Q: The target is a metal-binding protein from Leadbettera azotonutricia.

Target sequence: MSMKEQFEEALRGKAWEWGVVSTGDLIFSPELHKACEQNVCGNYNKNWGCPPGNGTLEELKAKILAFPKAMVFTTKYDLEDSFDFEGMEVAGEAHRKLTVEMMERFGKTNPVYGAGCCTVCKECSYPEPCRFPGKAVSAVEAAGISVGDLSRTAGVKYNNGESTVTYFSMLLFNE

Starting minibinder: QSEEEQIEELKFLIEILIQDPENAENVKALVAFPGLSLEEKVEILKKYAKVGMMFGSPDLSKPNEEEAKKRLKQ

Structure prediction before any mutation:
Amino acid sequence: MSMKEQFEEALRGKAWEWGVVSTGDLIFSPELHKACEQNVCGNYNKNWGCPPGNGTLEELKAKILAFPKAMVFTTKYDLEDSFDFEGMEVAGEAHRKLTVEMMERFGKTNPVYGAGCCTVCKECSYPEPCRFPGKAVSAVEAAGISVGDLSRTAGVKYNNGESTVTYFSMLLFNE
Amino acid sequence: QSEEEQIEELKFLIEILIQDPENAENVKALVAFPGLSLEEKVEILKKYAKVGMMFGSPDLSKPNEEEAKKRLKQ
Repeated sequence: MSMKEQFEEALRGKAWEWGVVSTGDLIFSPELHKACEQNVCGNYNKNWGCPPGNGTLEELKAKILAFPKAMVFTTKYDLEDSFDFEGMEVAGEAHRKLTVEMMERFGKTNPVYGAGCCTVCKECSYPEPCRFPGKAVSAVEAAGISVGDLSRTAGVKYNNGESTVTYFSMLLFNE
Repeated sequence: QSEEEQIEELKFLIEILIQDPENAENVKALVAFPGLSLEEKVEILKKYAKVGMMFGSPDLSKPNEEEAKKRLKQ
């Protein structure tokens, strides 16, 4: 089985949509990378999956461009209403659990980038050395990639209807 | 937080959200929504921006004063 077929088999029944992109088509925005410094998500300088601990923008971009392709995958979650921020948080946790499952299965050869900080550990050891070197899941947004640009490039839906939230992750591969 | 600081924060949050052009019309509608104060709009946009910066895309298409204020109390 090709890597694409192996990813699809693993995502079937767990993810909502997926699509393959050329990493050369990705947009790496310095402005979005800088936005991490404002700590809107709360994880800046606190987690090995986020800046500055996971590298500079140029370092992250180079790591991603070292692979020709990425498999983008999404999850979709129904919410009570469009202001159900607690439901969005619970949904994000479930998405990151799937992302860690993909990292555990493929991460030795296929780098995995996730939605928000690394959640491999219950509490990240940052700034102390990572407990599981090589297993940390970097945030896709840390590379200055927007959800909107990624969804358009991958041909997956940005939004999946009223009172829903969609989360995005990606895996890198050669074939 | 002064009104001036709230306006600057609102501008910053808008800029984050409209990096995804799909959000532009819905963010405009929320900013213009008459049922919420400046402070309430800032708090809601912070929460949406947090989801976006954690690589999620919530549906912003239905501003609702009662639902928004209910969630702001949580």

A: All structures and binding effects here are computed predictions, not experimental measurements.

Q: The first trial is P58A. The binder's Pro58, in a strand, rests against target Met88 and Val165. What happens?

A: The edit is predicted to be harmful. Alanine still reaches Met88 but loses Val165. The proline ring probably fills this hydrophobic spot better, and may steady the backbone too. The starting sequence remains the working design.

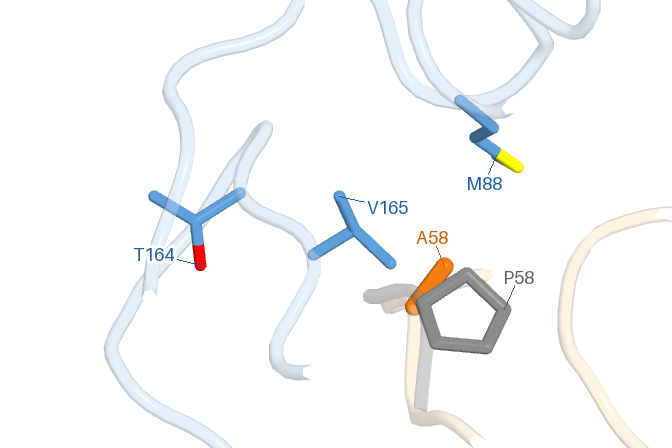
Close-up of P58A with target Met88, Thr164 and Val165, showing the old side chain in gray, the new one in orange and target residues in blue. In every panel, a dashed line is a polar contact in that particular model; the text counts only contacts that most of the models share.

Q: What about D59N? The binder's loop residue Asp59 touches target Gly161 and makes a backbone hydrogen bond with Thr164.

A: Predicted affinity is lower, so Asp59 stays. Asparagine hydrogen-bonds to target Asn159 and the Gly161 backbone, but the Thr164 bond disappears. Removing the charge may change how this loop settles.

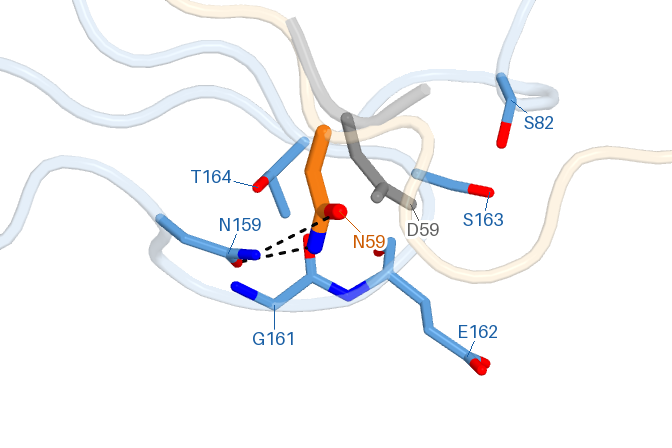
D59N beside target Asn159, Gly161 and Thr164.

Q: Next is F55G. The binder's Phe55, in a loop, lies among target Ala115, Val140, Glu141, Ile145, Ser146, Val147, Leu150 and Phe168, and its backbone bonds to that of Phe168.

A: This is expected to be a stronger binder, and it becomes the working design. Glycine gives up the ring's contacts but keeps the Phe168 bond, and its backbone now bonds to target Glu141. The neighboring binder Met54 gains a backbone bond to target Arg96. The ring may have been crowding a site better suited to bare backbone.

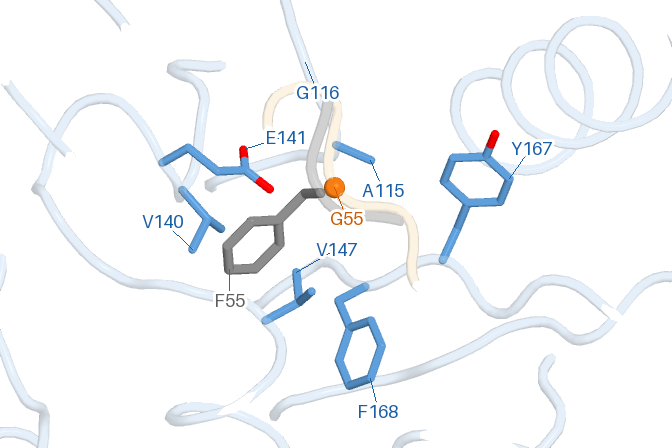
F55G among target Ala115, Val140, Glu141, Val147 and Phe168.

Q: And E67D? Glu67, in the binder's fourth helix, touches target Phe83 and sits close to the like-charged Asp81.

A: It is predicted to be harmless, with no gain, and is not kept. Aspartate has the same neighbors and the same charge, so any repulsion presumably persists.

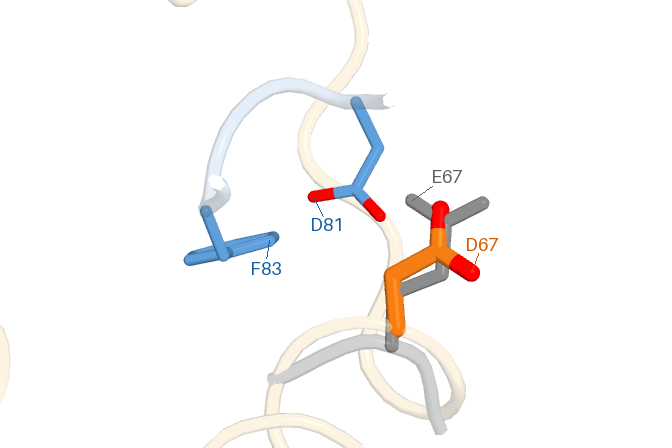
E67D next to target Asp81 and Phe83.

Q: The next trial combines D20S, M53A and R71M. The binder's Asp20 hydrogen-bonds to target Tyr158 and the Gly148 backbone, and its Met53 lies against target Leu32, Ala35, Cys36 and Val40. Its Arg71 forms salt bridges with target Glu80, Asp81 and Asp84 and contacts Phe83.

A: Predicted affinity is about the same, and the working design stands. Ser20 simply touches Tyr158, Ala53 meets target Val40 and Cys41, and Met71 lies on target Phe83 and Phe85. The binder's Glu22 regains a salt bridge to target Arg152. New contacts may offset the lost ones, though the separate effects are unknown.

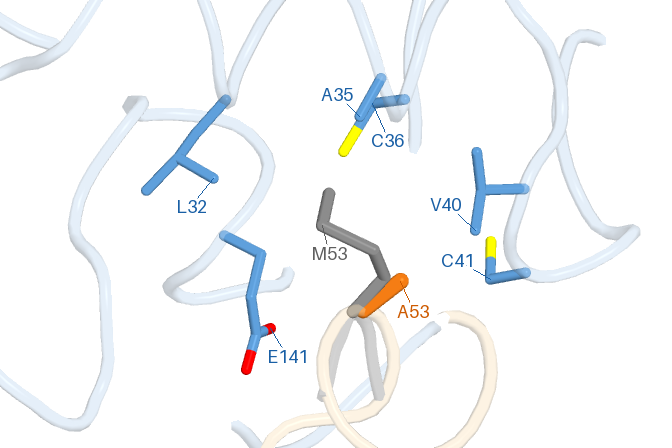
M53A with target Leu32, Ala35, Cys36, Val40 and Cys41.

Q: How do N23W, P58Q and K62E fare together? On the binder, Asn23 hydrogen-bonds to target Tyr158, Pro58 touches target Met88 and Val165, and Lys62 forms a salt bridge with target Glu162.

A: The set is predicted to be harmful and is dropped. Trp23 keeps the bond and leans on Tyr158, but Gln58 loses Val165, as alanine did. Glu62 has no lasting target contact, plausibly because Glu162 repels it. The binder's Asp59 also loses its backbone bond to target Thr164. No single edit can be blamed.

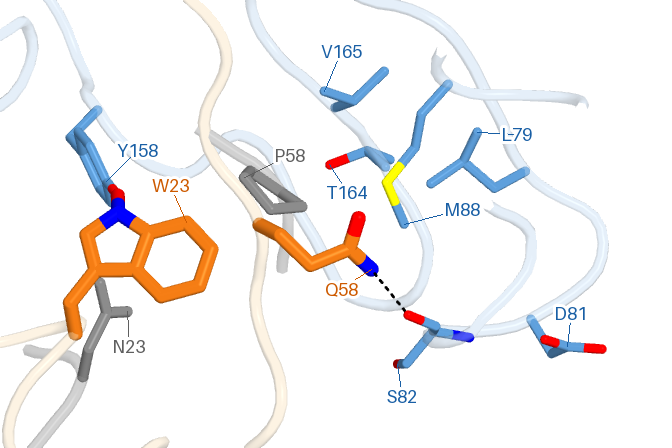
P58Q and N23W with target Met88, Tyr158 and Val165.

Q: Now take S57K, P58D and R71Q. The binder's Ser57 hydrogen-bonds to the backbones of target Tyr158 and Thr166, and pairs its own backbone with Thr166. Pro58 and Arg71 still meet the target's Met88 patch and acidic loop, respectively.

A: This is expected to be a much weaker binder, so none is kept. Lys57 and Asp58 both bond to target Ser82, abandoning the Thr166 pairing and the Val165 contact. Gln71 stays by target Phe83 without salt bridges. Since those bridges were lost earlier at no net cost, the disrupted strand is the likelier cause.

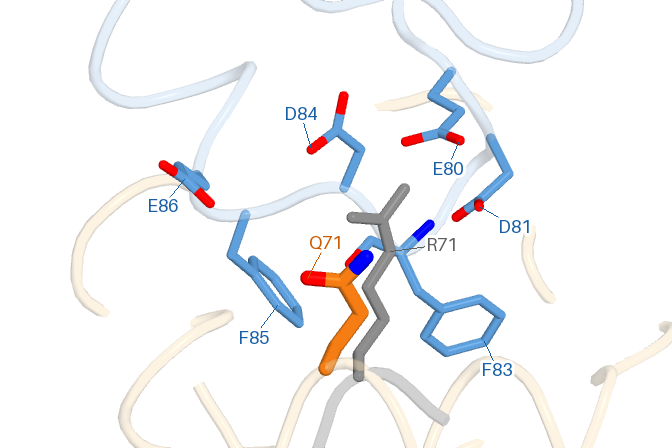
R71Q beside target Glu80, Asp81, Phe83 and Asp84.

Q: What does S57A do alone? It removes the binder hydroxyl that bonds to the backbones of target Tyr158 and Thr166.

A: The edit is predicted to be harmless, and the working design keeps serine. Alanine retains the Tyr158 contact and the backbone pairing with Thr166, which suggests the hydroxyl is dispensable.

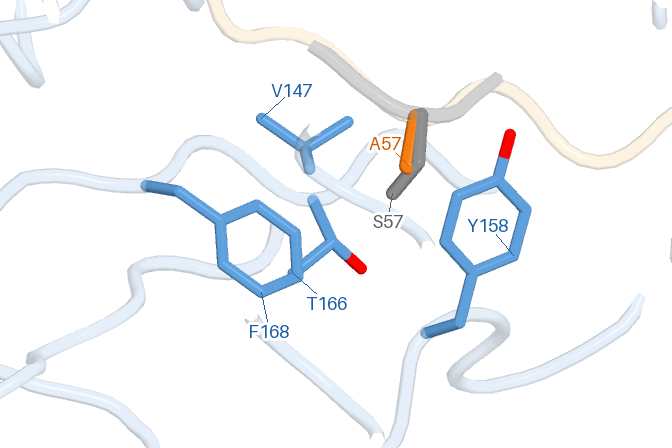
S57A with target Tyr158 and Thr166.

Q: Next come K47T, M53E and R71I. The binder's Lys47, in its third helix, touches target Phe85. Its Met53 covers the target patch from Leu32 to Val40, and its Arg71 bridges to the acidic loop.

A: Predicted affinity is far lower, and the edits are discarded. Thr47 still touches Phe85, and Ile71 lies on target Phe83 and Phe85, much as methionine did. Glu53 leaves the patch and bonds to the backbone of target Cys41. A charge beside that hydrophobic surface is a plausible culprit, though it is not isolated.

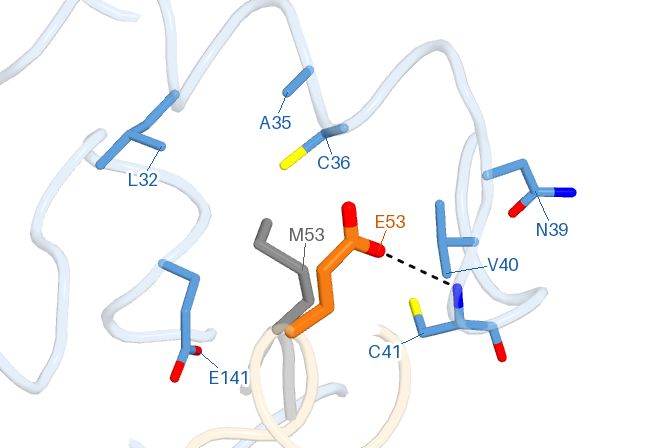
M53E near target Leu32, Ala35, Val40 and Cys41.

Q: What of I16L, E22L and E67Y? On the binder, Ile16 contacts target Ala35 and Val40, Glu22 touches target Tyr158, and Glu67 sits by target Asp81 and Phe83.

A: Together they are predicted to be harmful and are left behind. Leu22 and Tyr67 keep the same neighbors, while Leu16 only grazes the target. A looser fit there may contribute. Removing the like charge near Asp81 is not enough to rescue the set.

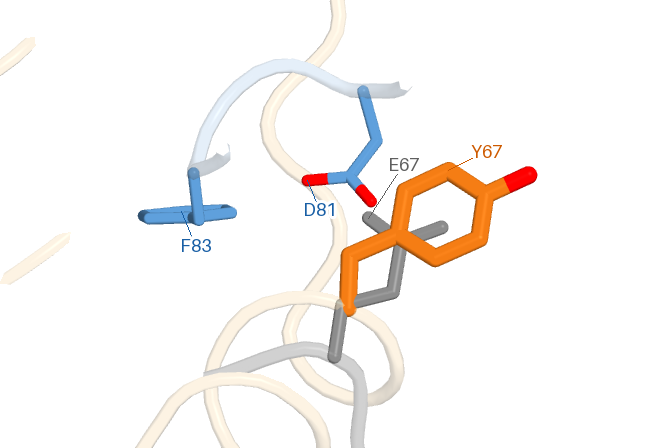
E67Y against target Asp81 and Phe83.

Q: Then there are Q19M, F33I and G55F. The binder's Gln19 only brushes the target, around Glu31 and Leu32, and its Phe33 makes no lasting contact. Its Gly55 bonds through the backbone to target Glu141 and Phe168.

A: A much weaker binder is expected, and the working design is unchanged. Met19 meets Glu31, and Ile33 skims target Phe83. Phe55 lies against target Ala115, Gly116, Glu141 and Tyr167 without either backbone bond, and binder Met54 loses its bond to target Arg96. This fits the idea that a ring obstructs the backbone here, although the other edits may contribute.

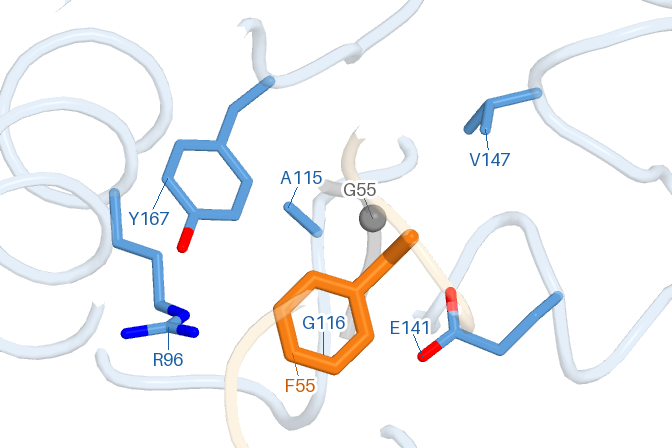
G55F among target Ala115, Gly116, Glu141 and Tyr167.

Q: How about K50L, V51K and N64R? On the binder, Lys50 touches target Cys41, Val51 touches target Met88, and Asn64 makes glancing contact with target Phe83.

A: The combination is predicted to be very harmful and is not adopted. Each new residue keeps the same neighbor, while binder Met54 loses target Cys41, so the contacts explain little. Placing a charged lysine against Met88 may be costly.

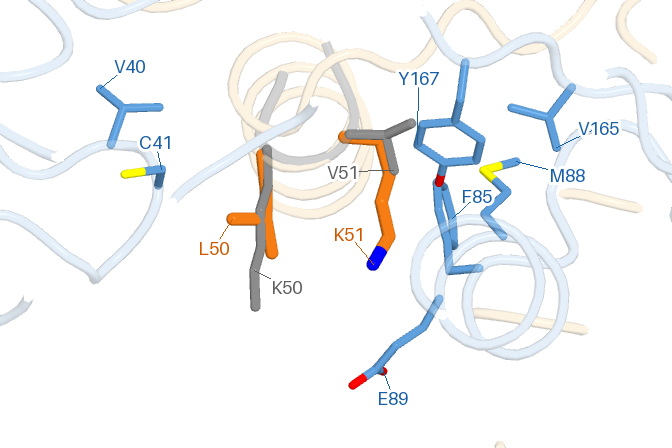
V51K and K50L with target Cys41, Phe85 and Met88.

Q: Another trial joins Y48Q, G55F and S57G. The binder's Tyr48 contacts target Phe83 and Phe85 and bonds to the Ser82 backbone. Its Gly55 and Ser57 make the backbone bonds to target Glu141, Phe168 and Thr166.

A: Predicted affinity is much lower, so these are dropped. The pose shifts: Phe55 moves to target Met88, Val165 and Tyr167, Gly57 loses the Thr166 pairing, and Gln48 hardly reaches Phe85. Bulk at position 55 and added flexibility at 57 may together unseat the strand.

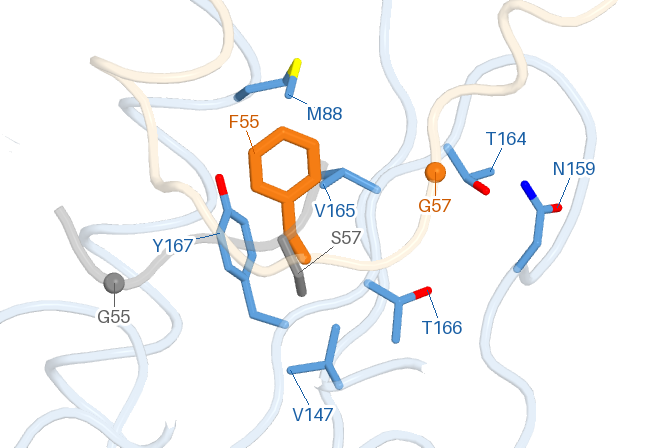
G55F and S57G with target Met88, Val165, Thr166 and Tyr167, the old binder laid onto the new pose.

Q: What about G55V alone? It puts a smaller, branched side chain where the binder's glycine bonds to target Glu141 and Phe168.

A: It is predicted to be very harmful, and glycine stays. Valine touches target Tyr167, but both backbone bonds vanish, as does the one from binder Met54 to target Arg96. This single edit supports the inference that the position needs glycine's small size or backbone freedom.

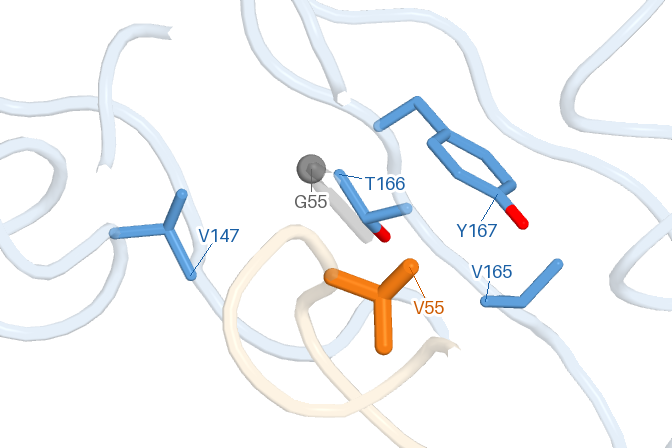
G55V near target Val147, Thr166 and Tyr167, the old binder laid onto the new pose.

Q: Next is D59Q. In the working design, the binder's Asp59 bonds to target Ser82, Asn159, Ser163 and Thr164, and touches Gly161 and Glu162.

A: The result is expected to be a weaker binder and is set aside. Glutamine keeps the Asn159 and Thr164 bonds but loses Ser82 and Ser163, and binder Lys62 loses its salt bridge to Glu162. Both amides fare worse although only asparagine loses Thr164, so aspartate's charge may be what matters.

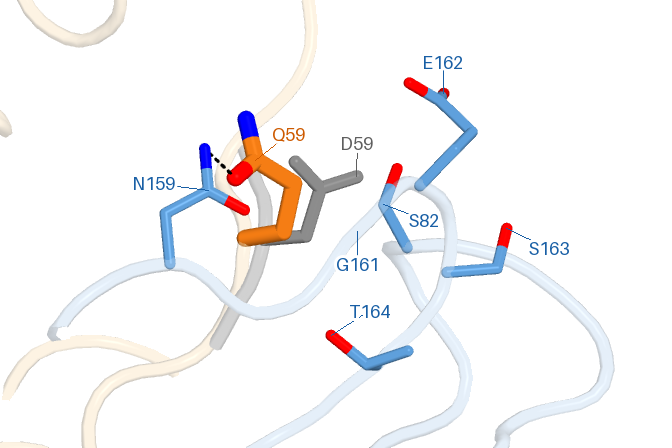
D59Q with target Ser82, Asn159, Glu162, Ser163 and Thr164.

Q: How do F12I, Y48I and S57A fare? The binder's Phe12, in its first helix, touches target Gln38 and Val40. Its Tyr48 contacts target Ser82, Phe83 and Phe85, and its Ser57 sits by target Tyr158 and Thr166.

A: The set is predicted to be helpful and becomes the working design. Ile12 keeps Gln38, Ile48 keeps Phe85, and Ala57 keeps the backbone pairing. Binder Ile16 gains contact with Gln38, and binder Glu22 forms a salt bridge with target Arg152. S57A alone was neutral, so the smaller hydrophobic residues may let the helices settle better, though neither can be credited separately.

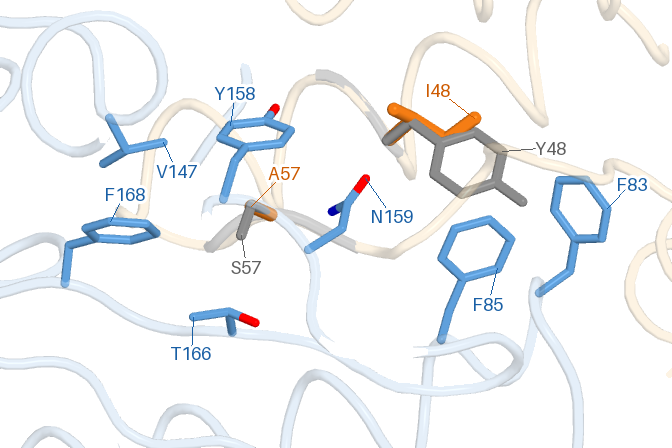
S57A and Y48I with target Phe83, Phe85, Tyr158 and Thr166.

Q: And A68S? Ala68, in the binder's fourth helix, rests against target Phe83.

A: Predicted affinity is lower, so alanine stays. Serine still touches Phe83, and the contacts offer no clear explanation. A hydroxyl may suit that aromatic face poorly, and serine is less favorable in a helix.

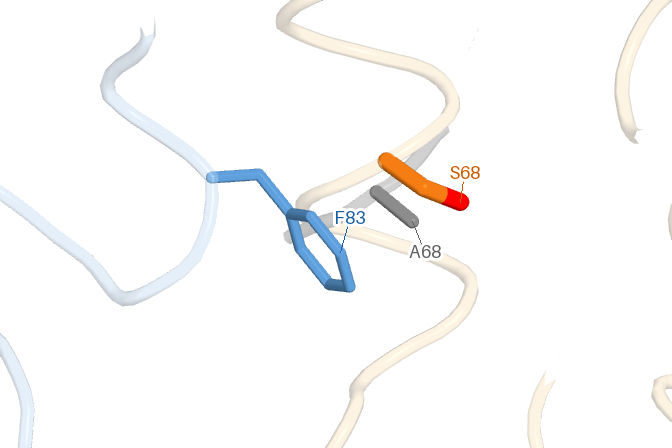
A68S against target Phe83.

Q: Which design is best overall?

A: The one carrying F12I, Y48I, F55G and S57A, which is expected to be a much stronger binder than the start and has a confidently predicted interface.

Final sequence: QSEEEQIEELKILIEILIQDPENAENVKALVAFPGLSLEEKVEILKKIAKVGMMGGAPDLSKPNEEEAKKRLKQ

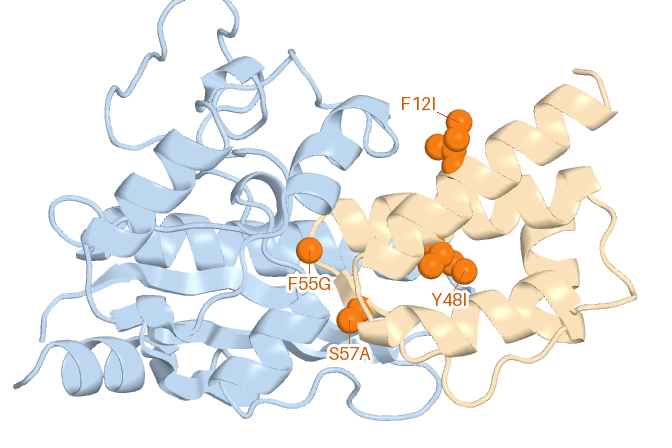
The whole final complex, with the target pale blue, the binder pale orange and side chains that differ from the start as orange spheres.

Q: What does this target want from a binder?

A: The predictions favor a binder backbone that runs close along the target's Thr164 to Phe168 strand. On the binder, that means glycine at 55, serine or alanine at 57, proline at 58 against target Met88 and Val165, and aspartate at 59.

Around that core, they favor hydrophobic binder residues: Ile12, Ile16 and Met53 on the target's Leu32 to Val40 surface, Ile48 and Ala68 by target Phe85 and Phe83, and Val51 on target Met88. Of these, only Ala68 is tested alone. The binder's Glu22 and Arg71 complement target Arg152 and the acidic loop, though neither looks essential.

The predictions argue against phenylalanine or valine at binder position 55, replacing Pro58, amides at 59 and serine at 68. Less certainly, they disfavor charges at 51 and 53, lysine or glycine at 57, and an acid at 62 facing target Glu162.